# Nanobody contacts on a DinB family protein

The site on this DinB family protein from Reichenbachiella sp. poses a problem of mixed chemistry. A helix presents greasy side chains among glycines and polar groups, with loops on either side. A binder has to cover the nonpolar surface while compensating any polar group it takes out of water.

Target sequence: MTVDQLIHKLEEIYGGNPWHGASMTGLLSSVPNEHFSLPVSPGEKTISHILEHIIAWRQFAIEKLKENQSFDIPLNTEADWPKPQSSSNPKQYYLDRLNQSQRELLSLLKTKDDTWLNEDTHNKSYKNNYLIQGIVEHDLYHSGQIGIFNSLLVAQNNSN

Starting nanobody (VHH): ELQLVESGGGLVQAGGSLTVSCAASGFTSRIRLMGWSRQAPGKERELVAMIFLGGNTDYADTVEGRFTISRDNAKNTLYLQMNSLKPEDTAMYYCVAVAKVTPAAGGRFDVYWGQGTQVTVSG

Backbone model:
């Protein structure tokens, strides 16, 4: 894929109209504020935990775009899965953070050309094209999880 | 519609093992997640294990290392292998599935529950 195609894909999945379902912001707008901090998975993760994880890996891509070559996120650590901060309005808090992440990610990616996509991601066995496509896939996967978890929370309230 | 039928519950001594099963029928192709929930007397339901369509699993800390969730896609059957059972594992075990409303629905899901199967751990 080209840089322009990757930008278009990132815009589409974030706030656009993907043919597979709702965009990330569309989905999050439909989630009640109180659901962001409720445990949804057996491991006691919350929707806010999933959003921290999404933002962390978007930040990983941002740091690689800034050429901070030593930056890394060790798997299965707090850097991989940051603890959510308490907020009286977690929906707006995460929408604001995601909007900031999206603006920075796209702004940096727009400074690159297709030759950067063919360069190796520093300290990784893959190219920058694979990195950015990986962010698109990661966002889609975890947005789907959020939708599933929100549905479980609605059903549990009806059962309890 | 999607239907879930559990089986395999029973009485078992502490330290023993048991497998419970859940047969899914109907619109099984729309399933995105299956799991096992349990409800002990006087307690709320808790999700103890889940498996996503892609095969990723997650477990409650109280069962991790002892319980294994698996799915046979050809038979549309979900399993929970329970080892090293403890009296606190005594509960009604419910199969749960989360499925898309339609292929084109924008992130909307329905949740389906089975009737449950009783697991009783003595000793």
């Amino acid at each position: 894929m080209t840089v322009d195609q990757l930008i278009h894909k990132l815009e589409e999945i974030y706030g656009g109209n993907p043919w597979h379902g709702a965009s990330m912001t569309g989905l999050l707008s439909s989630v009640p504020n109180e659901h962001f901090s409720l445990p949804v998975s057996p491991g006691e993760k919350t929707i806010s935990h999933i959003l921290e994880h999404i933002i962390a890996w978007r930040q990983f891509a941002i740091e690689k775009l800034k050429e901070n070559q030593s930056f890394d996120i060790p798997l299965n650590t707090e850097a991989d899965w940051p603890k959510p901060q308490s907020s009286s309005n977690p929906k707006q808090y995460y929408l604001d953070r995601l909007n900031q992440s999206q603006r920075e990610l796209l702004s940096l990616l727009k400074t690159k050309d297709d030759t950067w996509l063919n360069e190796d991601t520093h300290n990784k066995s893959y190219k920058n094209n694979y990195l950015i496509q990986g962010i698109v896939e990661h966002d889609l996967y975890h947005s789907g999880q959020i939708g599933i978890f929100n549905s479980l929370l609605v059903a549990q309230n009806n059962s309890n | 519609e999607l239907q879930l039928v559990e089986s395999g519950g029973g009485l078992v001594q502490a330290g023993g093992s048991l497998t419970v099963s859940c047969a899914a029928s109907g619109f099984t192709s729309r399933i995105r997640l299956m799991g096992w929930s349990r409800q002990a007397p006087g307690k709320e339901r808790e999700l103890v294990a889940m498996i996503f369509l892609g095969g990723n699993t997650d477990y409650a800390d109280t069962v991790e290392g002892r319980f294994t969730i698996s799915r046979d896609n050809a038979k549309n059957t979900l399993y929970l292998q329970m080892n090293s059972l403890k009296p606190e594992d005594t509960a009604m075990y419910y199969c749960v599935a989360v499925a898309k409303v339609t292929p084109a629905a924008g992130g909307r899901f329905d949740v389906y529950w089975g009737q449950g199967t009783q697991v009783t751990v003595s000793g």

All structures and effects on binding described here are computed rather than measured, and they may be mistaken. Numbering is sequential along each chain and follows no antibody scheme. Swaps are always in the binder, and each mutant is built on and compared with the working design, the best one so far.

## CDR3 and the edge of CDR2

G107F replaces a CDR3 glycine that only grazes target G21 and A22. Predicted affinity increases greatly, and this mutant becomes the working design. The new ring lies against target A22, L27, S143 and G144. It probably fills a hollow that the glycine leaves empty, helped by the absence of a side chain on target G144.

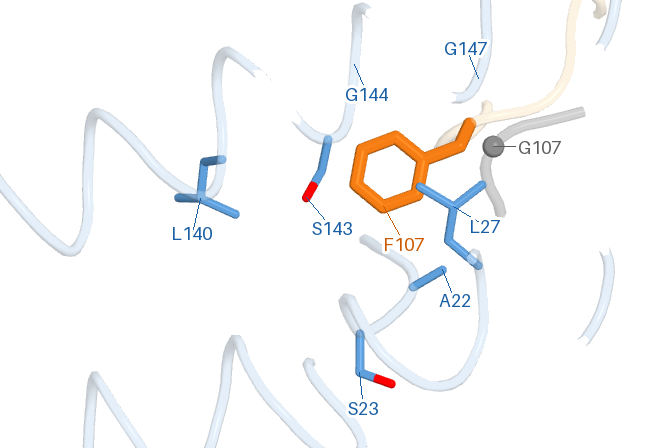
G107F beside target A22, L27, S143 and G144, with the old residue in gray, the new side chain in orange and target residues in blue. Here and below, any dashes link polar atoms that lie close in one sampled model; the text goes by what most predictions agree on, which may be fewer bonds.

Y59S/V111N changes a CDR2 tyrosine at the fringe of target P42 and G43, and a CDR3 valine resting on target S151, L152 and A155. The mutant ranks worse and is set aside. Binder N111 hydrogen bonds to the side chain and backbone of target S151 and still meets A155, but loses L152, while binder S59 remains peripheral. The new bonds may not repay the loss of nonpolar contact, although the two swaps are not separated.

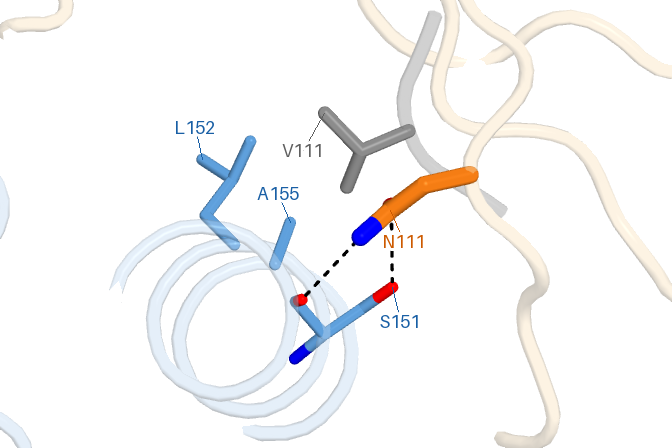
V111N with target S151, L152 and A155.

Y59K alone puts a positive charge in place of that same fringe tyrosine. Predicted affinity is about unchanged, so the working design keeps Y59. The lysine just brushes target P42, and elsewhere binder R32 regains a contact with target I148. The aromatic ring at position 59 seems to contribute little, which makes V111N the likelier cause of the preceding decline.

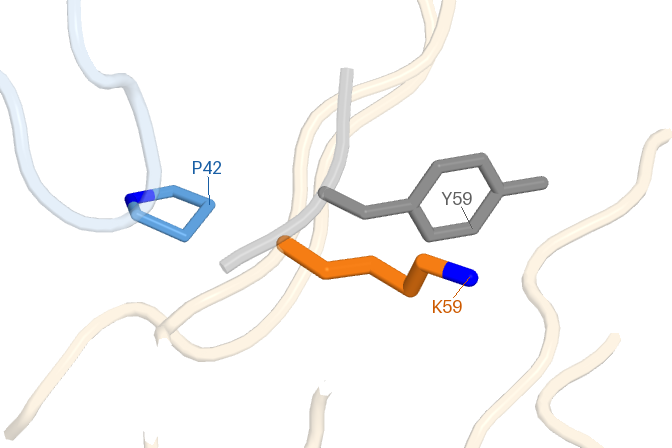
Y59K next to target P42.

V98Y enlarges a CDR3 valine that sits against target I148 and L152. The swap is expected to reduce affinity sharply and is dropped. The mutant has no reliably modelled binding position, so its contacts cannot be read. A plausible explanation is that tyrosine is too large for the space against the helix.

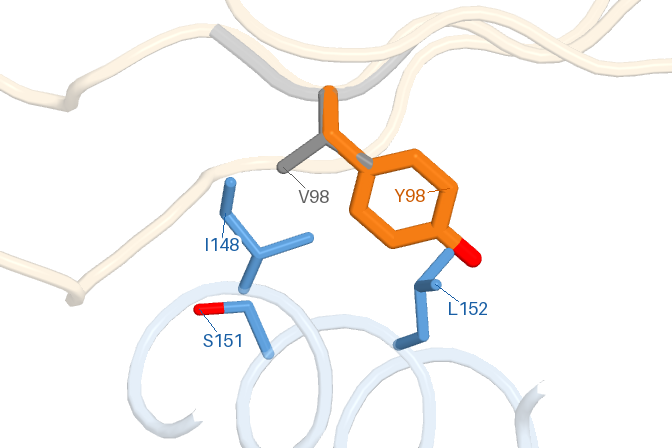
V98Y laid onto the working design's pose, with target I148, S151 and L152.

## CDR2 and the helix face

L53D/N56E adds two acids to CDR2, where L53 has no lasting target contact and N56 only skims target Y141. This mutant ranks better, and both swaps join the working design. Binder E56 hydrogen bonds to target Y141 and Q145, while binder D53 stays out of contact. Binder D61 also no longer lies close to the like-charged target E44. Glutamate's longer reach toward polar partners may explain the gain, but this pair alone cannot assign the credit.

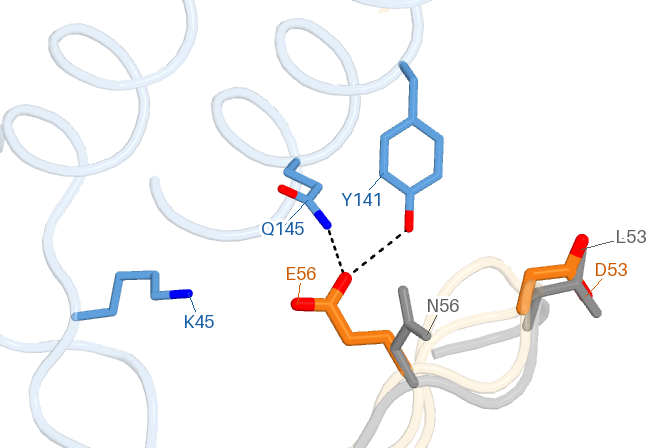
N56E and L53D with target K45, Y141 and Q145.

R32S/F107R alters the CDR1 arginine on target I148 and the phenylalanine on target A22, L27, S143 and G144. A large decrease in predicted affinity follows, and neither swap is kept. Binder S32 still touches I148. Binder R107 hydrogen bonds to the A22 backbone and meets L27 and S143, but leaves G144. Placing a charge in this fairly nonpolar hollow is probably costly, though shortening residue 32 may contribute.

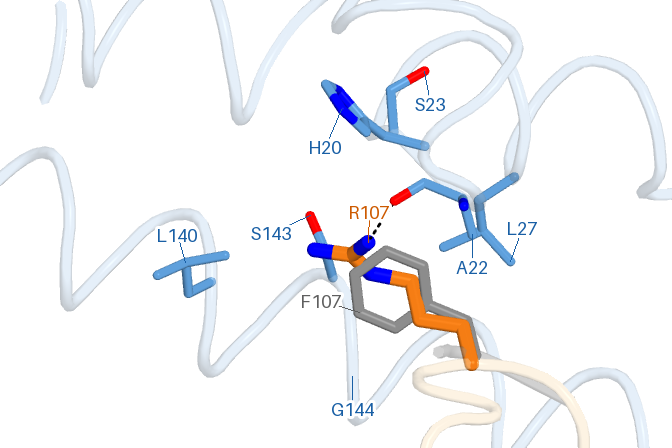
F107R among target residues including A22, L27, S143 and G144.

D58L/V98Y combines the tyrosine swap facing target I148 and L152 with a change in CDR2. There, binder D58 rests on target P42 and hydrogen bonds to S41 and the G43 backbone. The mutant ranks far worse and is discarded. No dependable model of the complex emerges. Since V98Y does this by itself, the result says little about leucine at 58.

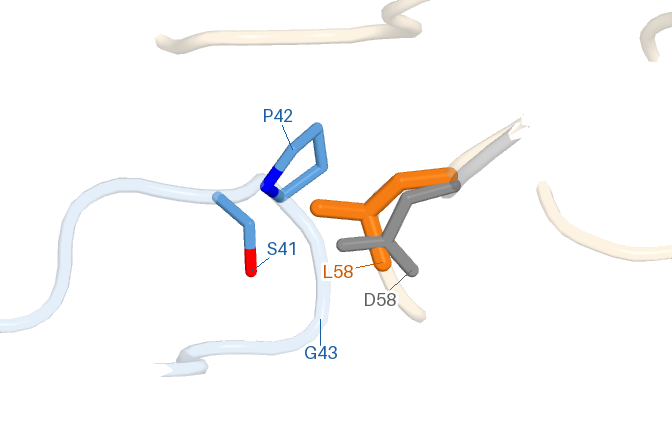
D58L superimposed on the working design's pose, with target S41, P42 and G43.

R32F/V111L puts an aromatic ring in place of the arginine on target I148 and lengthens the valine on target S151, L152 and A155. Predicted affinity decreases steeply, leaving the working design as it is. The nanobody cannot be placed with confidence, so contacts offer no explanation. Either new shape might crowd the helix, even though both side chains are nonpolar.

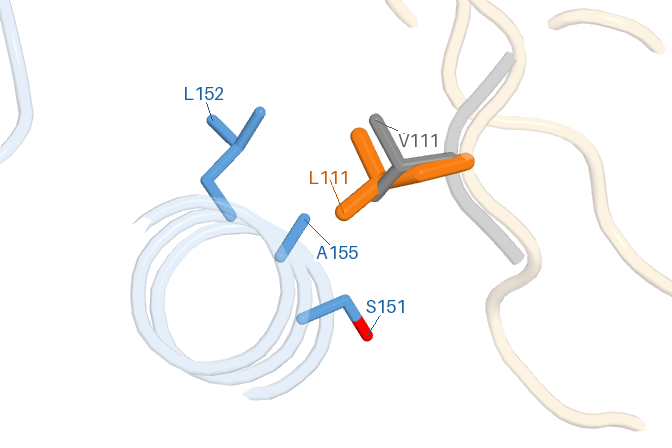
V111L overlaid on the working design's pose, with target S151, L152 and A155.

F109T replaces a CDR3 residue whose ring covers target G147 and I148 and whose backbone hydrogen bonds to target S151. It is expected to reduce affinity and is not carried forward. Threonine keeps the backbone bond and adds a side-chain bond to S151, but gives up the packing. Binder F107 picks up target S23 and L140, while binder F52 loses target Q145 and binder D58 loses target P42 and G43. A broad ring seems to suit the flat surface over a helical glycine better than a small polar group does.

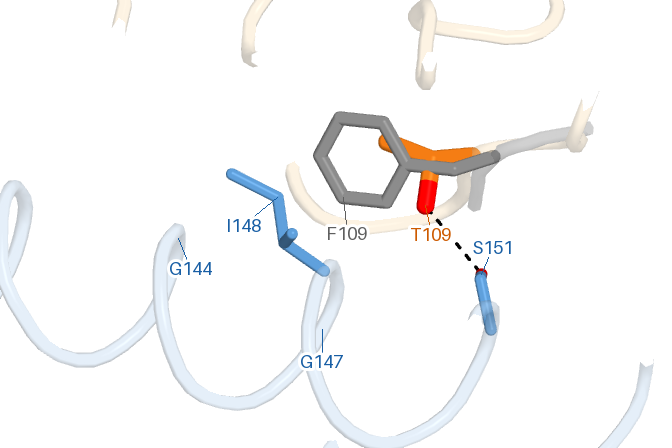
F109T with target G144, G147, I148 and S151.

E56A trims the glutamate that hydrogen bonds to target Y141 and Q145. The mutant ranks worse, so E56 stays. Alanine makes no persistent target contact, and the backbone bond from binder F109 to target S151 also disappears. This single swap shows that the glutamate side chain matters to the prediction, and suggests that it drives the gain from L53D/N56E.

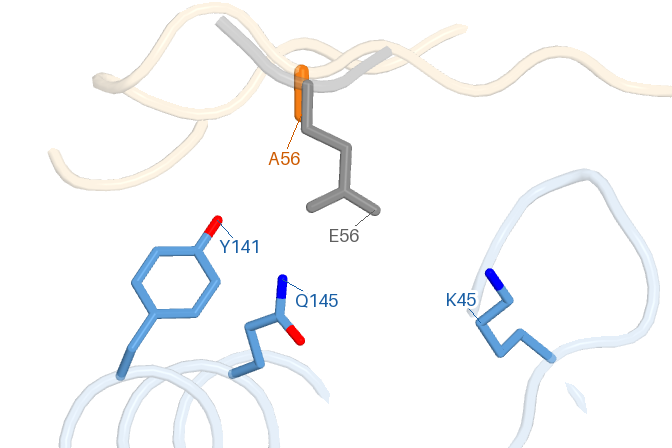
E56A with target K45, Y141 and Q145.

Y59F/F109E removes the hydroxyl from the tyrosine near target P42 and G43, and puts an acid in place of the ring on target G147 and I148. Predicted affinity decreases greatly, and both swaps are dropped. Binder F59 keeps the same faint contacts. Binder E109 only grazes G147, I148 and S151, and binder F107 loses target L27. As with threonine, uncovering the helix is the likely problem, perhaps made worse by a charge beside nonpolar surface.

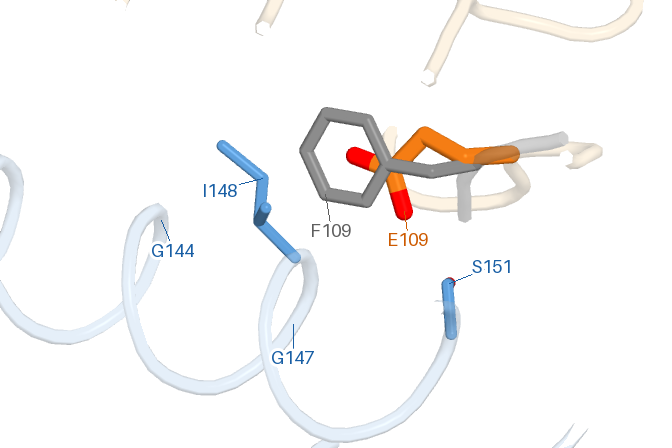
F109E with target G144, G147, I148 and S151.

## CDR1, CDR2 and the rim of the site

L33I/Y59R moves the branch point of the CDR1 leucine on target I148 and places arginine at the fringe of target P42 and G43. The pair ranks far worse and is set aside. Binder I33 reaches both I148 and L152, but binder F52 loses target Q145 and I148, and binder E56 loses its bond to Q145. Binder D61 again approaches target E44. The swaps may shift how CDR2 sits, at a cost that outweighs the added contact, and it is unclear which is responsible.

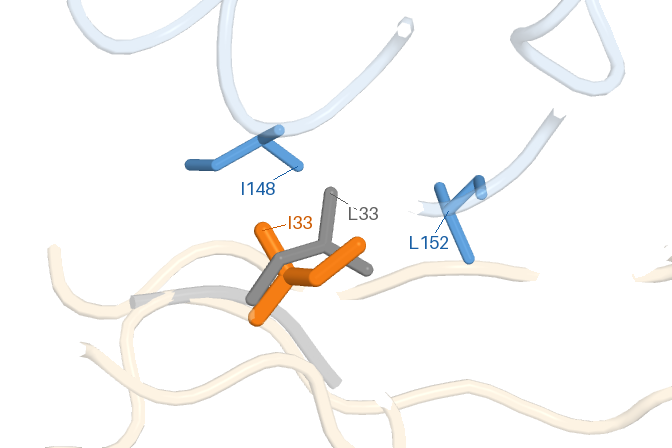
L33I with target I148 and L152.

L33F/M50Y puts rings in place of the leucine on target I148 and the CDR2 methionine on target S41 and P42. Together they are expected to enhance affinity, and both enter the working design. Binder F33 spans target I148 and L152, and binder Y50 lies against target S41 and F149. Binder F107 adds target S23, although binder D58 lets go of target P42 and G43. The rings probably cover the helix's nonpolar patch more fully, but neither is tested alone. Reaching L152 is no guarantee of a gain, since the I33 mutant also reaches it.

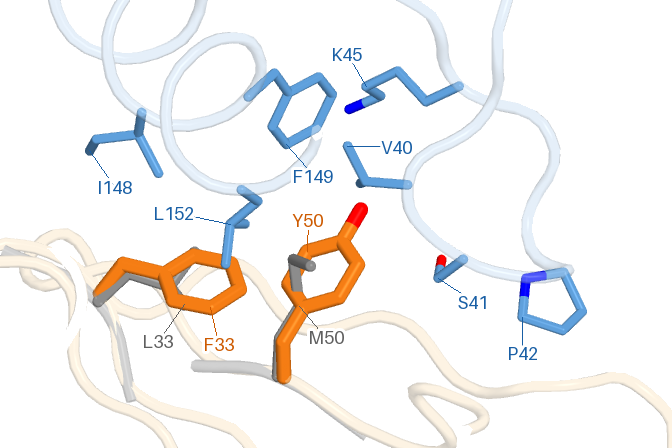
M50Y and L33F with target residues including S41, P42, I148, F149 and L152.

Y59K/G106Y changes the tyrosine bordering target P42 and G43, along with a CDR3 glycine that brushes target H20. The ranking hardly moves, and neither swap is adopted. Binder Y106 settles on target A22, while binder K59 has no stable contact. Framework L47 gains target V40 as binder Y50 loses target S41. These changes may cancel, or each may be worth little.

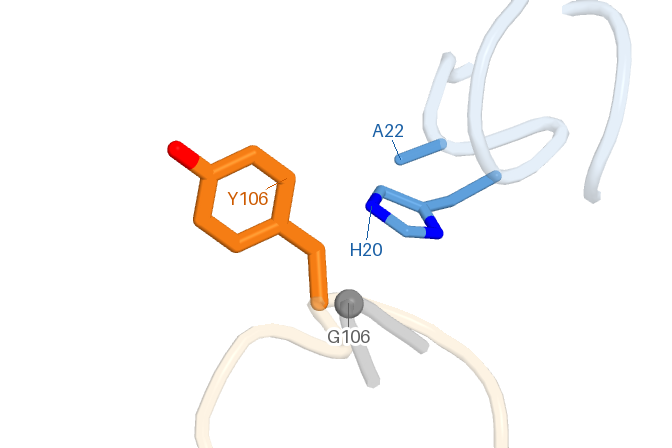
G106Y with target H20 and A22.

G54L adds a side chain to a CDR2 glycine in marginal contact with target Y141. Predicted affinity stays about level, and the working design retains glycine. The leucine does lie against Y141. That contact may be too exposed to help, or it may be offset by losing the backbone freedom of glycine.

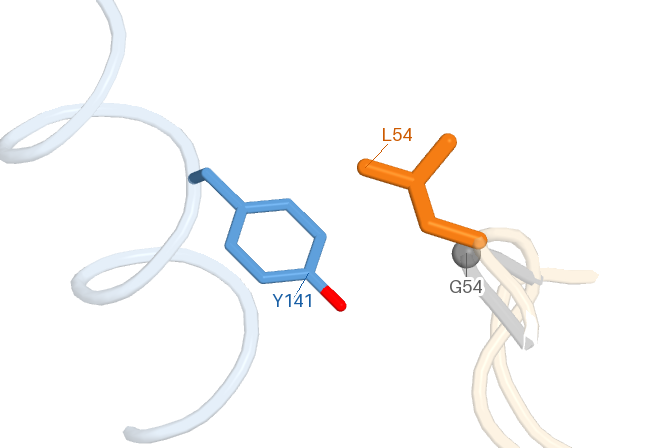
G54L beside target Y141.

## The whole interface

The best design carries L33F/M50Y/L53D/N56E/G107F. It ranks far better than the start, and its interface is modelled with confidence.

Final sequence: ELQLVESGGGLVQAGGSLTVSCAASGFTSRIRFMGWSRQAPGKERELVAYIFDGGETDYADTVEGRFTISRDNAKNTLYLQMNSLKPEDTAMYYCVAVAKVTPAAGFRFDVYWGQGTQVTVSG

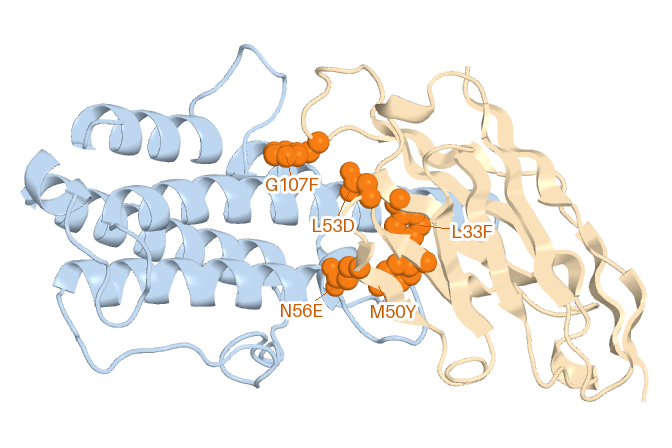
The final complex, with the target in pale blue, the binder in pale orange and the side chains that differ from the start as orange spheres.

The predictions favor closely fitted nonpolar cover along the target helix. The clearest gain comes from phenylalanine at binder 107, against target A22, S23, L27, S143 and G144. Phenylalanine at 109 suits target G147 and I148. Binder F33, Y50 and F52 gather around target I148, F149 and L152, while compact valines at 98 and 111 cover the stretch from target I148 to A155.

On the polar side, they favor glutamate at binder 56, which in the final model forms a salt bridge with target K45 and a hydrogen bond to Q145. Framework L47 and A60 rest on the target loop at S41 and P42. Lysine at binder 59 and added bulk at 54 or 106 bring no evident benefit.

The predictions argue against tyrosine at 98 and against trading the ring at 109 for a polar group. With less certainty, because the swaps come in pairs, they also disfavor a charge at 107 or 109, asparagine or leucine at 111, and L33I/Y59R. Along this helix, hydrogen bonds are favored where they add to the nonpolar packing, and mutants that exchange packing for them rank worse.